# Reading a nanobody interface on a bacterial endoribonuclease

The target is a bacterial protein annotated as an endoribonuclease.

Target sequence: MEIVNPPGWAKPLGYNNGVKATGTFLAVAGQVGWDKDSKLVGDDFVKQFAQALQNVVDVVKAAGGKAENIVRLAIFIGSKDEYNASLKALGPEYRRIMGKHFPAMTCLQVAGFVEAGAKVEIEGFAVL

The binder is a 122-residue nanobody, numbered sequentially rather than by an antibody scheme.

Starting sequence: QVQLQESGGGLVQAGGSLRLSCAVSGSVDKIYEMGWYRQAPGKQREFVASIDDDGDTEYRDSVKGRFTISRDNAKNTVYLQMNSLKPEDTAVYYCNAYPEEIILRPGEYAYWGQGTQVTVSS

The predicted pose of the binder on its target:
């Protein structure tokens, strides 16, 4: 796996511009902040974010991989203001789940989620 | 209130060395990453080096092998040892500190210092 940041570009903060890898592609469906029984873990944004991210990693583990195999995350949030206000709490949760692994990323505010009460949905790609 | 203060800048001849220091004072939570940026006249501020709370470092390619970043967590102080200095290294050097792990930020949540001038004459 190779991190790809164009020379002369600004340093990316908490992501990388590209990740290059060879192997088996694993697409990970969008994960909301729900447990193994598809029940949301409450209405707290940080708790939902952490659960959604853990669900992505758990799918990768079920395929025989680990968080470091994730090449891309797309993070969809319900509120930019809530996300920005939560960064101090999100950081430790991200590090606990992903370690120091920062894939290519997208983070976007969306109009809503199919799952009622969801505040975040995360999808990803891994290469095993 | 958190404040960052750089020191150690000055005038040096090409091939020379300088050591910059930056101390963090005031009420801080946890500082995850500290780093150095620089800005030459008429140019955008550019990344130079960073060091995280575990001691992992990152460098701009043009300074790799010449500059060394280090950190004293007990003093909340970051250092930049600059060797084999070139006229192209002339800039105002700024330190910064990030209070937590950063994922995909739409804006910057770092504390910044006032800057210290480094001038490298040929």
């Amino acid at each position: 796996m190779e991190i790809v940041n164009p020379p002369g570009w600004a340093k990316p903060l908490g992501y990388n511009n590209g990740v290059k890898a060879t192997g088996t592609f694993l697409a990970v469906a969008g994960q909301v902040g729900w447990d193994k029984d598809s029940k949301l873990v409450g209405d707290d944004f940080v708790k939902q974010f952490a659960q959604a991210l853990q669900n992505v990693v758990d799918v990768v583990k079920a395929a025989g991989g680990k968080a470091e195999n994730i090449v891309r995350l797309a993070i969809f949030i319900g509120s930019k203001d809530e996300y920005n206000a939560s960064l101090k709490a999100l950081g430790p949760e991200y590090r606990r789940i992903m370690g120091k692994h920062f894939p290519a990323m997208t983070c976007l505010q969306v109009a809503g989620f199919v799952e009622a009460g969801a505040k975040v949905e995360i999808e990803g790609f891994a290469v095993l | 209130q958190v404040q960052l203060q750089e020191s150690g800048g000055g005038l040096v001849q090409a091939g020379g060395s300088l050591r910059l220091s930056c101390a963090v004072s005031g009420s801080v939570d946890k500082i995850y990453e500290m780093g150095w940026y620089r800005q030459a006249p008429g140019k955008q501020r550019e990344f130079v080096a960073s060091i995280d709370d575990d001691g992992d470092t990152e460098y701009r390619d043009s300074v790799k092998g010449r500059f060394t970043i280090s950190r004293d967590n007990a003093k909340n102080t970051v250092y930049l040892q600059m060797n084999s200095l070139k006229p192209e290294d002339t800039a105002v050097y700024y330190c910064n500190a990030y209070p937590e792990e950063i994922i995909l930020r739409p804006g910057e949540y770092a504390y910044w210092g006032q800057g210290t001038q480094v001038t490298v004459s040929s």

The site on the target combines a helical stretch from Tyr83 to Arg95, strand residues Met105 and Cys107, and loops carrying Lys11 to Tyr15, Lys100 and Phe102. Nothing here is measured: every structure and outcome is a prediction.

At the start, aspartates in the binder's CDR2 loop pair with target Arg95 and Lys100, while CDR3 lies against the helix and strand. Each round makes substitutions in the parent, the best design so far.

## CDR3 against the helix

Round 1 makes three changes to the binder: Asp54→Glu, Pro99→Arg and Ile102→Phe. The predicted outcome for binding is a decline. In the parent, Asp54 forms salt bridges with target Arg95 and Lys100, Ile102 rests on target Leu13, and Pro99 has no lasting contact. The variant cannot be placed reliably on the target, so its contacts offer no explanation.

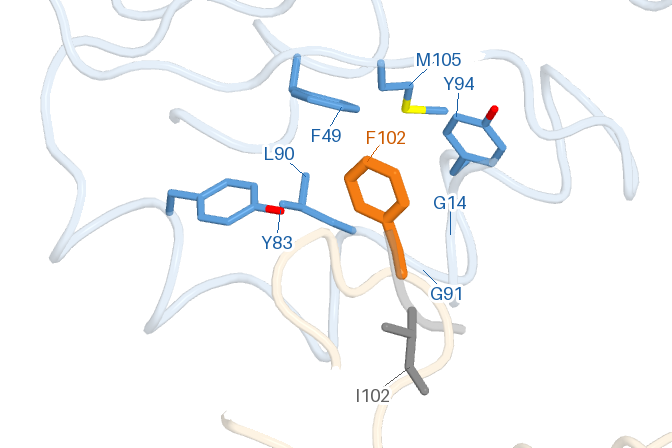
Ile102→Phe near target Tyr83, Leu90 and Tyr94, with the old side chain gray, the new one orange and target residues blue. Throughout, dashed lines are the polar contacts of just the one model drawn; a bond that most other predictions lack is treated as absent in the text.

In round 2, Glu100→Val, Glu101→Asp and Ile102→Arg may render the binder far more potent than the parent, by prediction. Val100 keeps the contact with target Lys88 and adds Leu87, a natural partner for a small hydrophobic group. Asp101 stays against target Gly91 and gains a salt bridge to Arg95.

Arg102 moves from target Leu13 to Phe102, despite lying near the like-charged Lys11, and binder Leu104 loses its backbone hydrogen bond to target Gly14. The new packing and charge pairing plausibly outweigh these costs, though no one substitution can be credited. This variant becomes the parent.

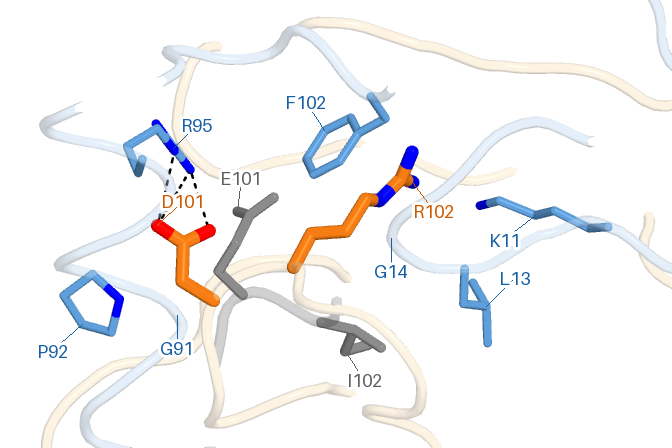
Glu101→Asp and Ile102→Arg with target Lys11, Gly91, Arg95 and Phe102.

Round 3 combines Val100→Glu, Asp101→Glu and Arg102→Phe, and predicted engagement with the target fades sharply. Glu100 shifts to target Pro92, Glu101 loses the Arg95 salt bridge, and the new phenylalanine only grazes the surface. Binder Tyr32 picks up target Arg95, but Ile103 leaves target Leu90 and Gly91, and Leu104 loses its backbone hydrogen bond to target Tyr83. The whole loop seems less well seated.

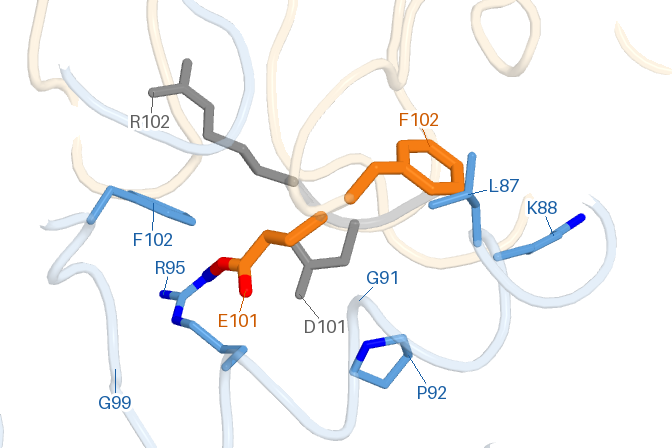
Arg102→Phe and Asp101→Glu with target Leu87, Gly91, Arg95 and Phe102.

## Around target Arg95 and Lys100

In round 4, the binder bearing Asp52→Glu and Pro106→Ala is predicted to engage the target about as tightly as the parent. The longer Glu52 reaches target Arg95 as well as Lys100, but binder Asp53 and Asp54 give up Arg95, so the charge pairs look merely redistributed. Ala106 has less contact with target Leu13 than proline had, while binder Arg102 gains that leucine and Arg105 gains target Tyr83. The parent stays.

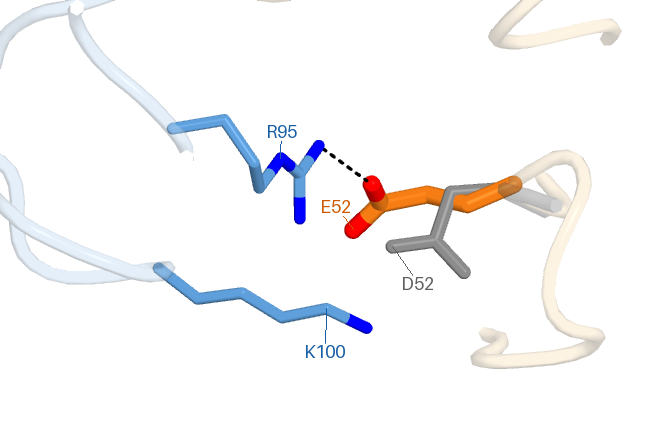
Asp52→Glu with target Arg95 and Lys100.

With Ser50→Val and Asp101→Gln in round 5, predicted affinity falls steeply. Valine has no hydroxyl to keep Ser50's hydrogen bond to target Lys11, and binder Glu33 loses its salt bridge to that lysine too. Gln101 lies against target Gly91, Pro92 and Arg95, but a neutral amide cannot form a salt bridge. Either polar loss could contribute.

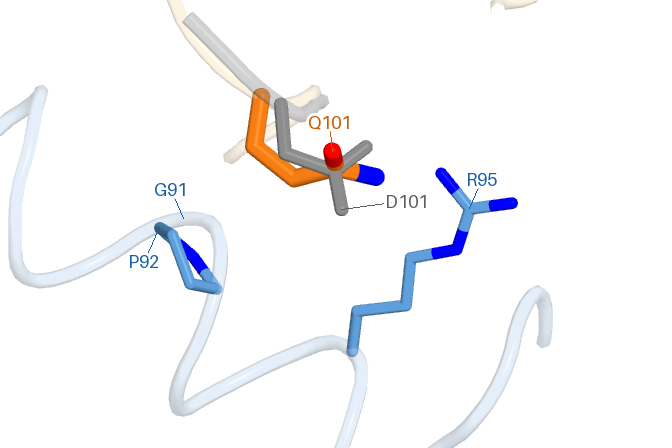
Asp101→Gln with target Gly91, Pro92 and Arg95.

Round 6 introduces Asp53→Ser and Leu104→Ile, and the modelled outcome is weaker binding. Ser53 gives up the salt bridge to target Arg95 and finds no replacement. Ile104 preserves leucine's contacts with target Tyr15, Cys107 and Tyr83, and adds Met105. The missing charge is therefore the more visible cost, although the two changes are not separated.

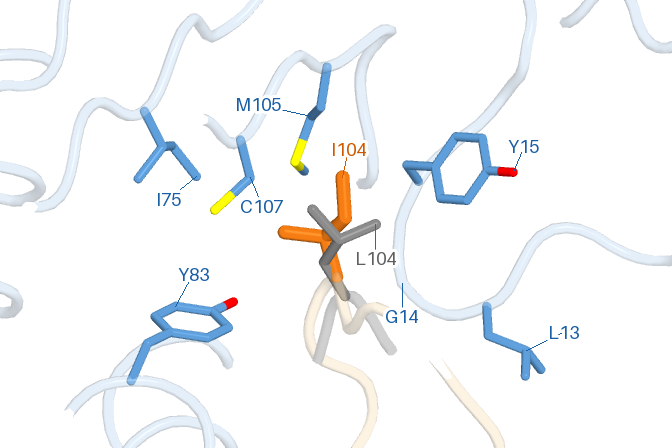
Leu104→Ile with target Tyr15, Tyr83, Met105 and Cys107.

In round 7, Asp52→Glu and Asp101→Lys are predicted to make the binder much less potent. Glu52 trades target Lys100 for Arg95, which binder Asp53 loses. Lys101 puts a positive charge beside that same arginine, turning attraction into repulsion. Since Glu52 is tolerated in round 4, the charge reversal is the likelier cause.

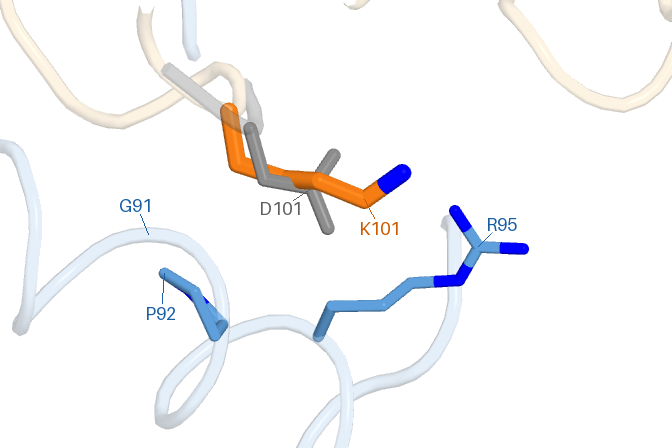
Asp101→Lys with target Gly91, Pro92 and Arg95.

## The CDR3 tip and its hydrophobic surroundings

Round 8 pairs Val100→Trp with Arg102→Phe, and computed engagement weakens greatly. Trp100 touches the same target residues as valine, Leu87 and Lys88. The new phenylalanine moves onto target Tyr83, Leu90 and Tyr94, overlapping the patch that binder Ile103 occupies. Ile103 loses Leu90 and Gly91, and Leu104 loses its hydrogen bond to Tyr83. The added bulk appears to displace existing contacts.

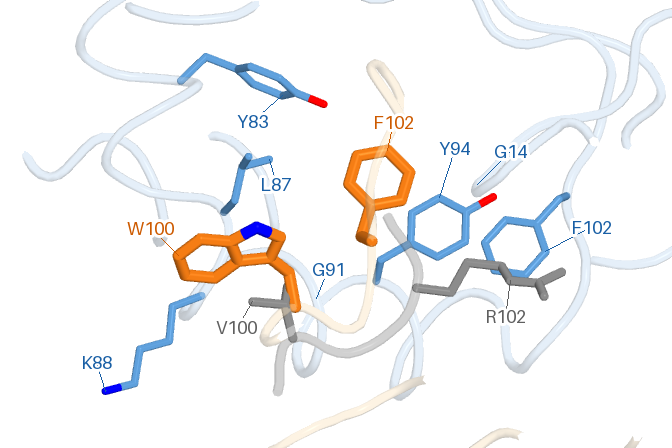
Arg102→Phe and Val100→Trp with target Tyr83, Leu87, Lys88 and Tyr94.

In round 9, the binder bearing Arg102→Tyr and Glu108→Ile is expected to bind far less tightly than the parent. Tyr102 keeps the contact with target Phe102, removes the like charge near Lys11 and adds a backbone hydrogen bond to Gly14. Position 108 loses only a faint touch on target Asn84, and binder Ile103 slips off target Gly91. These contacts do not explain so large a drop.

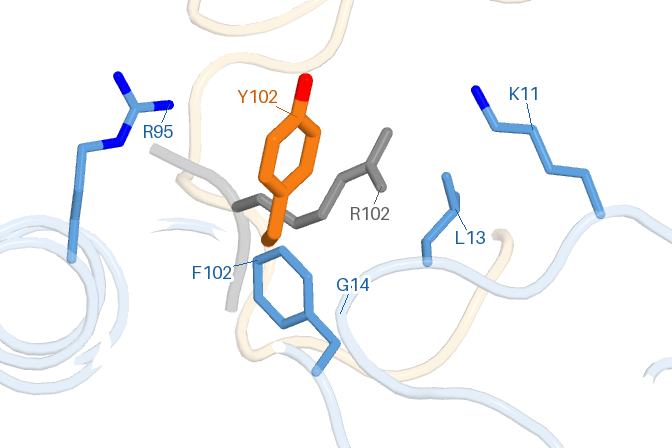
Arg102→Tyr with target Lys11, Gly14 and Phe102.

With Ser50→Lys and Ile103→Tyr in round 10, predicted affinity decreases sharply. No dependable binding geometry emerges, so we can reason only from the parent. A lysine at 50 replaces a hydrogen-bond partner of target Lys11 with a like charge. Tyrosine may also be too large for isoleucine's place against target Leu90, Gly91 and Tyr94.

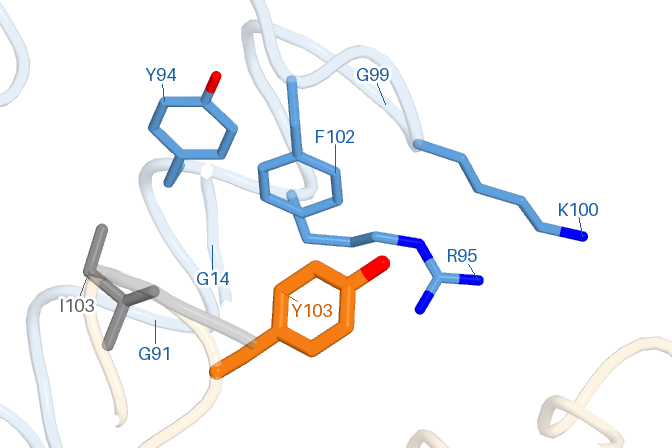
Ile103→Tyr near target Gly91, Tyr94 and Phe102.

## The Lys11–Tyr15 loop and the CDR2 edge

Round 11 makes two changes, Glu33→Asp and Leu104→Tyr. The predicted outcome for binding is an improvement. Tyr104 retains target Tyr15 and Cys107, keeps the backbone hydrogen bond to Tyr83 and adds Met105, while binder Arg105 gains target Tyr15. The shorter Asp33 no longer reaches target Lys11, binder Ser50 loses its hydrogen bond there, and Ile103 loses target Gly91.

An aromatic ring may fill the space between loop and strand well enough to offset those losses. Both substitutions pass into the new parent.

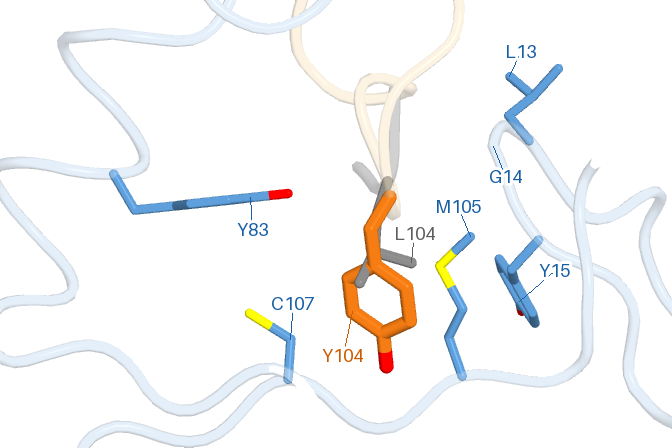
Leu104→Tyr with target Tyr15, Tyr83, Met105 and Cys107.

In round 12, Asp53→Glu and Asp54→His leave the binder far less potent in the model. In the parent, both aspartates pair with target Arg95, and Asp54 also with Lys100. The variant has no trustworthy docked structure. Lengthening one acid and replacing the other with a mostly neutral ring may disrupt this charged cluster.

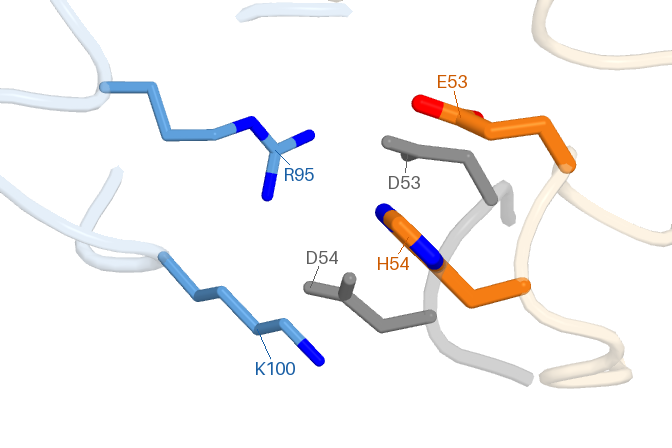
Asp54→His and Asp53→Glu near target Arg95 and Lys100.

Round 13 combines Ser50→Leu and Pro106→Ala, and predicted engagement strengthens. Leu50 brushes target Leu13 as well as Lys11, while Ala106 loosens proline's contact with Leu13. The larger changes lie elsewhere. Binder Ile103 regains target Gly91 but leaves Leu87, and Tyr104 leaves target Met105. Binder Arg105 exchanges a backbone hydrogen bond with target Leu13 for packing on Tyr83 and a hydrogen bond to Asn84.

Removing proline may let the loop settle differently, but Ala106 brings no net gain in round 4, so Leu50 or the changed background may matter too. This variant becomes the parent.

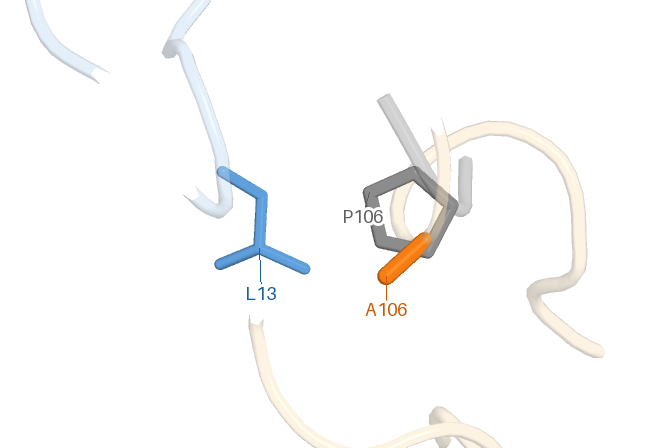
Pro106→Ala with target Leu13.

## CDR3 between helix and strand

In round 14, the binder bearing Asp33→Glu, Asp101→Gly and Arg102→Phe is predicted to bind much less tightly than the parent. Glu33 does not recover its salt bridge to target Lys11. Gly101 has no side chain to pair with target Arg95. The phenylalanine keeps arginine's partners, target Leu13 and Phe102, but binder Arg105 loses target Tyr83 and Asn84. Loss of these helix contacts plausibly contributes.

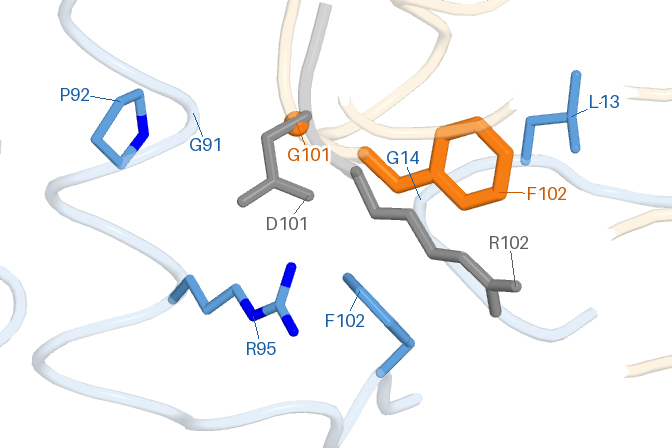
Arg102→Phe and Asp101→Gly with target Leu13, Gly91, Arg95 and Phe102.

With Arg102→Glu, Tyr104→Thr and Arg105→Tyr in round 15, expected affinity drops steeply. Glu102 keeps target Phe102 but loses Leu13. The small Thr104 holds target Cys107 and the Tyr83 hydrogen bond but no longer reaches Tyr15. Tyr105 touches target Tyr83 and Cys107, giving up Leu87 and the Asn84 hydrogen bond. Each position sheds something, so the cost may be shared.

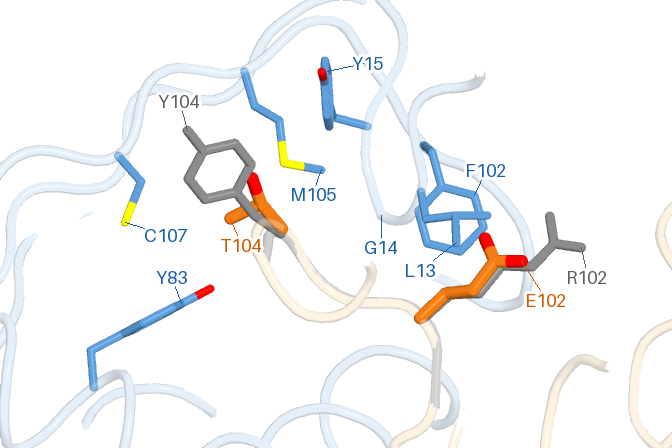
Tyr104→Thr and Arg102→Glu with target Leu13, Tyr15, Phe102 and Cys107.

Round 16 introduces Asp101→Tyr, Tyr104→Leu and Ala106→Pro. The predicted outcome is a large decline in binding. Tyr101 lies against target Gly91, Arg95 and Phe102 without a salt bridge. Leu104 keeps tyrosine's partners and adds target Met105 and Thr106, while Pro106 makes no stable contact. Binder Ile103 loses target Phe49, and Arg105 loses target Tyr83. Extra contacts apparently cannot offset the lost charge pair and altered loop.

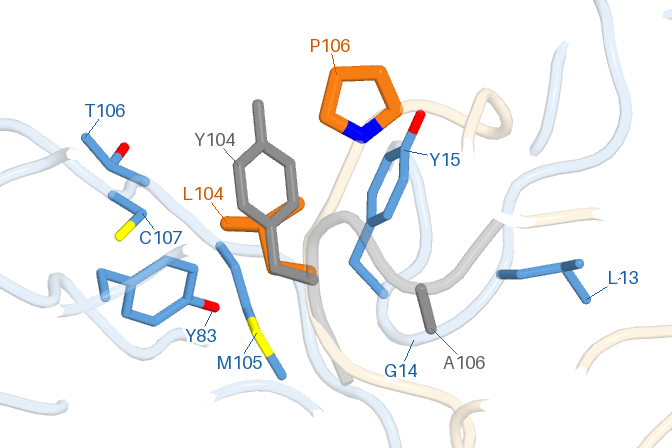
Tyr104→Leu and Ala106→Pro with target Leu13, Tyr15, Met105 and Cys107.

## The interface as a whole

The best design comes from round 13 and carries Glu33→Asp, Ser50→Leu, Glu100→Val, Glu101→Asp, Ile102→Arg, Leu104→Tyr and Pro106→Ala. It is predicted to bind far better than the starting nanobody, with a confidently modelled interface.

Final sequence: QVQLQESGGGLVQAGGSLRLSCAVSGSVDKIYDMGWYRQAPGKQREFVALIDDDGDTEYRDSVKGRFTISRDNAKNTVYLQMNSLKPEDTAVYYCNAYPVDRIYRAGEYAYWGQGTQVTVSS

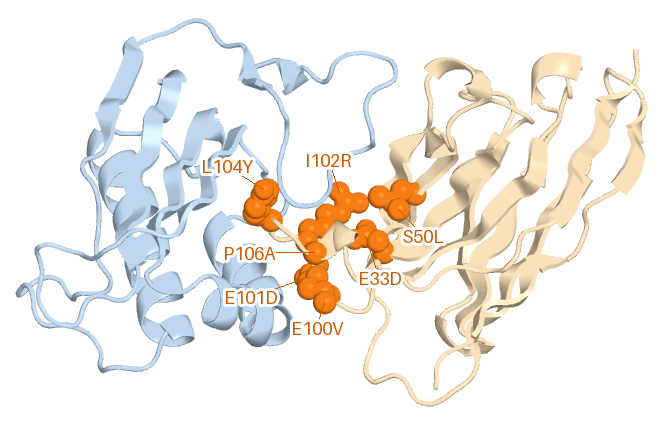
The final complex, with the target pale blue, the binder pale orange and side chains that differ from the start as orange spheres.

The predictions favor acids facing the target's basic edge: binder Asp52, Asp53, Asp54 and Asp56 around Arg95 and Lys100, and Asp101 reaching Arg95. Every variant that replaces Asp101 fares much worse, even with glutamate, though always alongside other substitutions.

On the target's hydrophobic surface, they favor binder Val100 on Leu87, Ile103 against Phe49, Leu90, Gly91 and Tyr94, and Tyr104 on Tyr15 and Cys107, its backbone bonded to Tyr83. Long arginines suit the flanks, with Arg102 across target Leu13 and Phe102, and Arg105 along target Tyr83, Asn84 and Leu87. Leu50 and Ala106 are favored as a pair.

The predictions argue against positive charge beside target Arg95, fewer acids in CDR2, and aromatic rings at binder positions 100 to 103. Because the substitutions always come in groups, these preferences are firmer for the combination than for any single residue.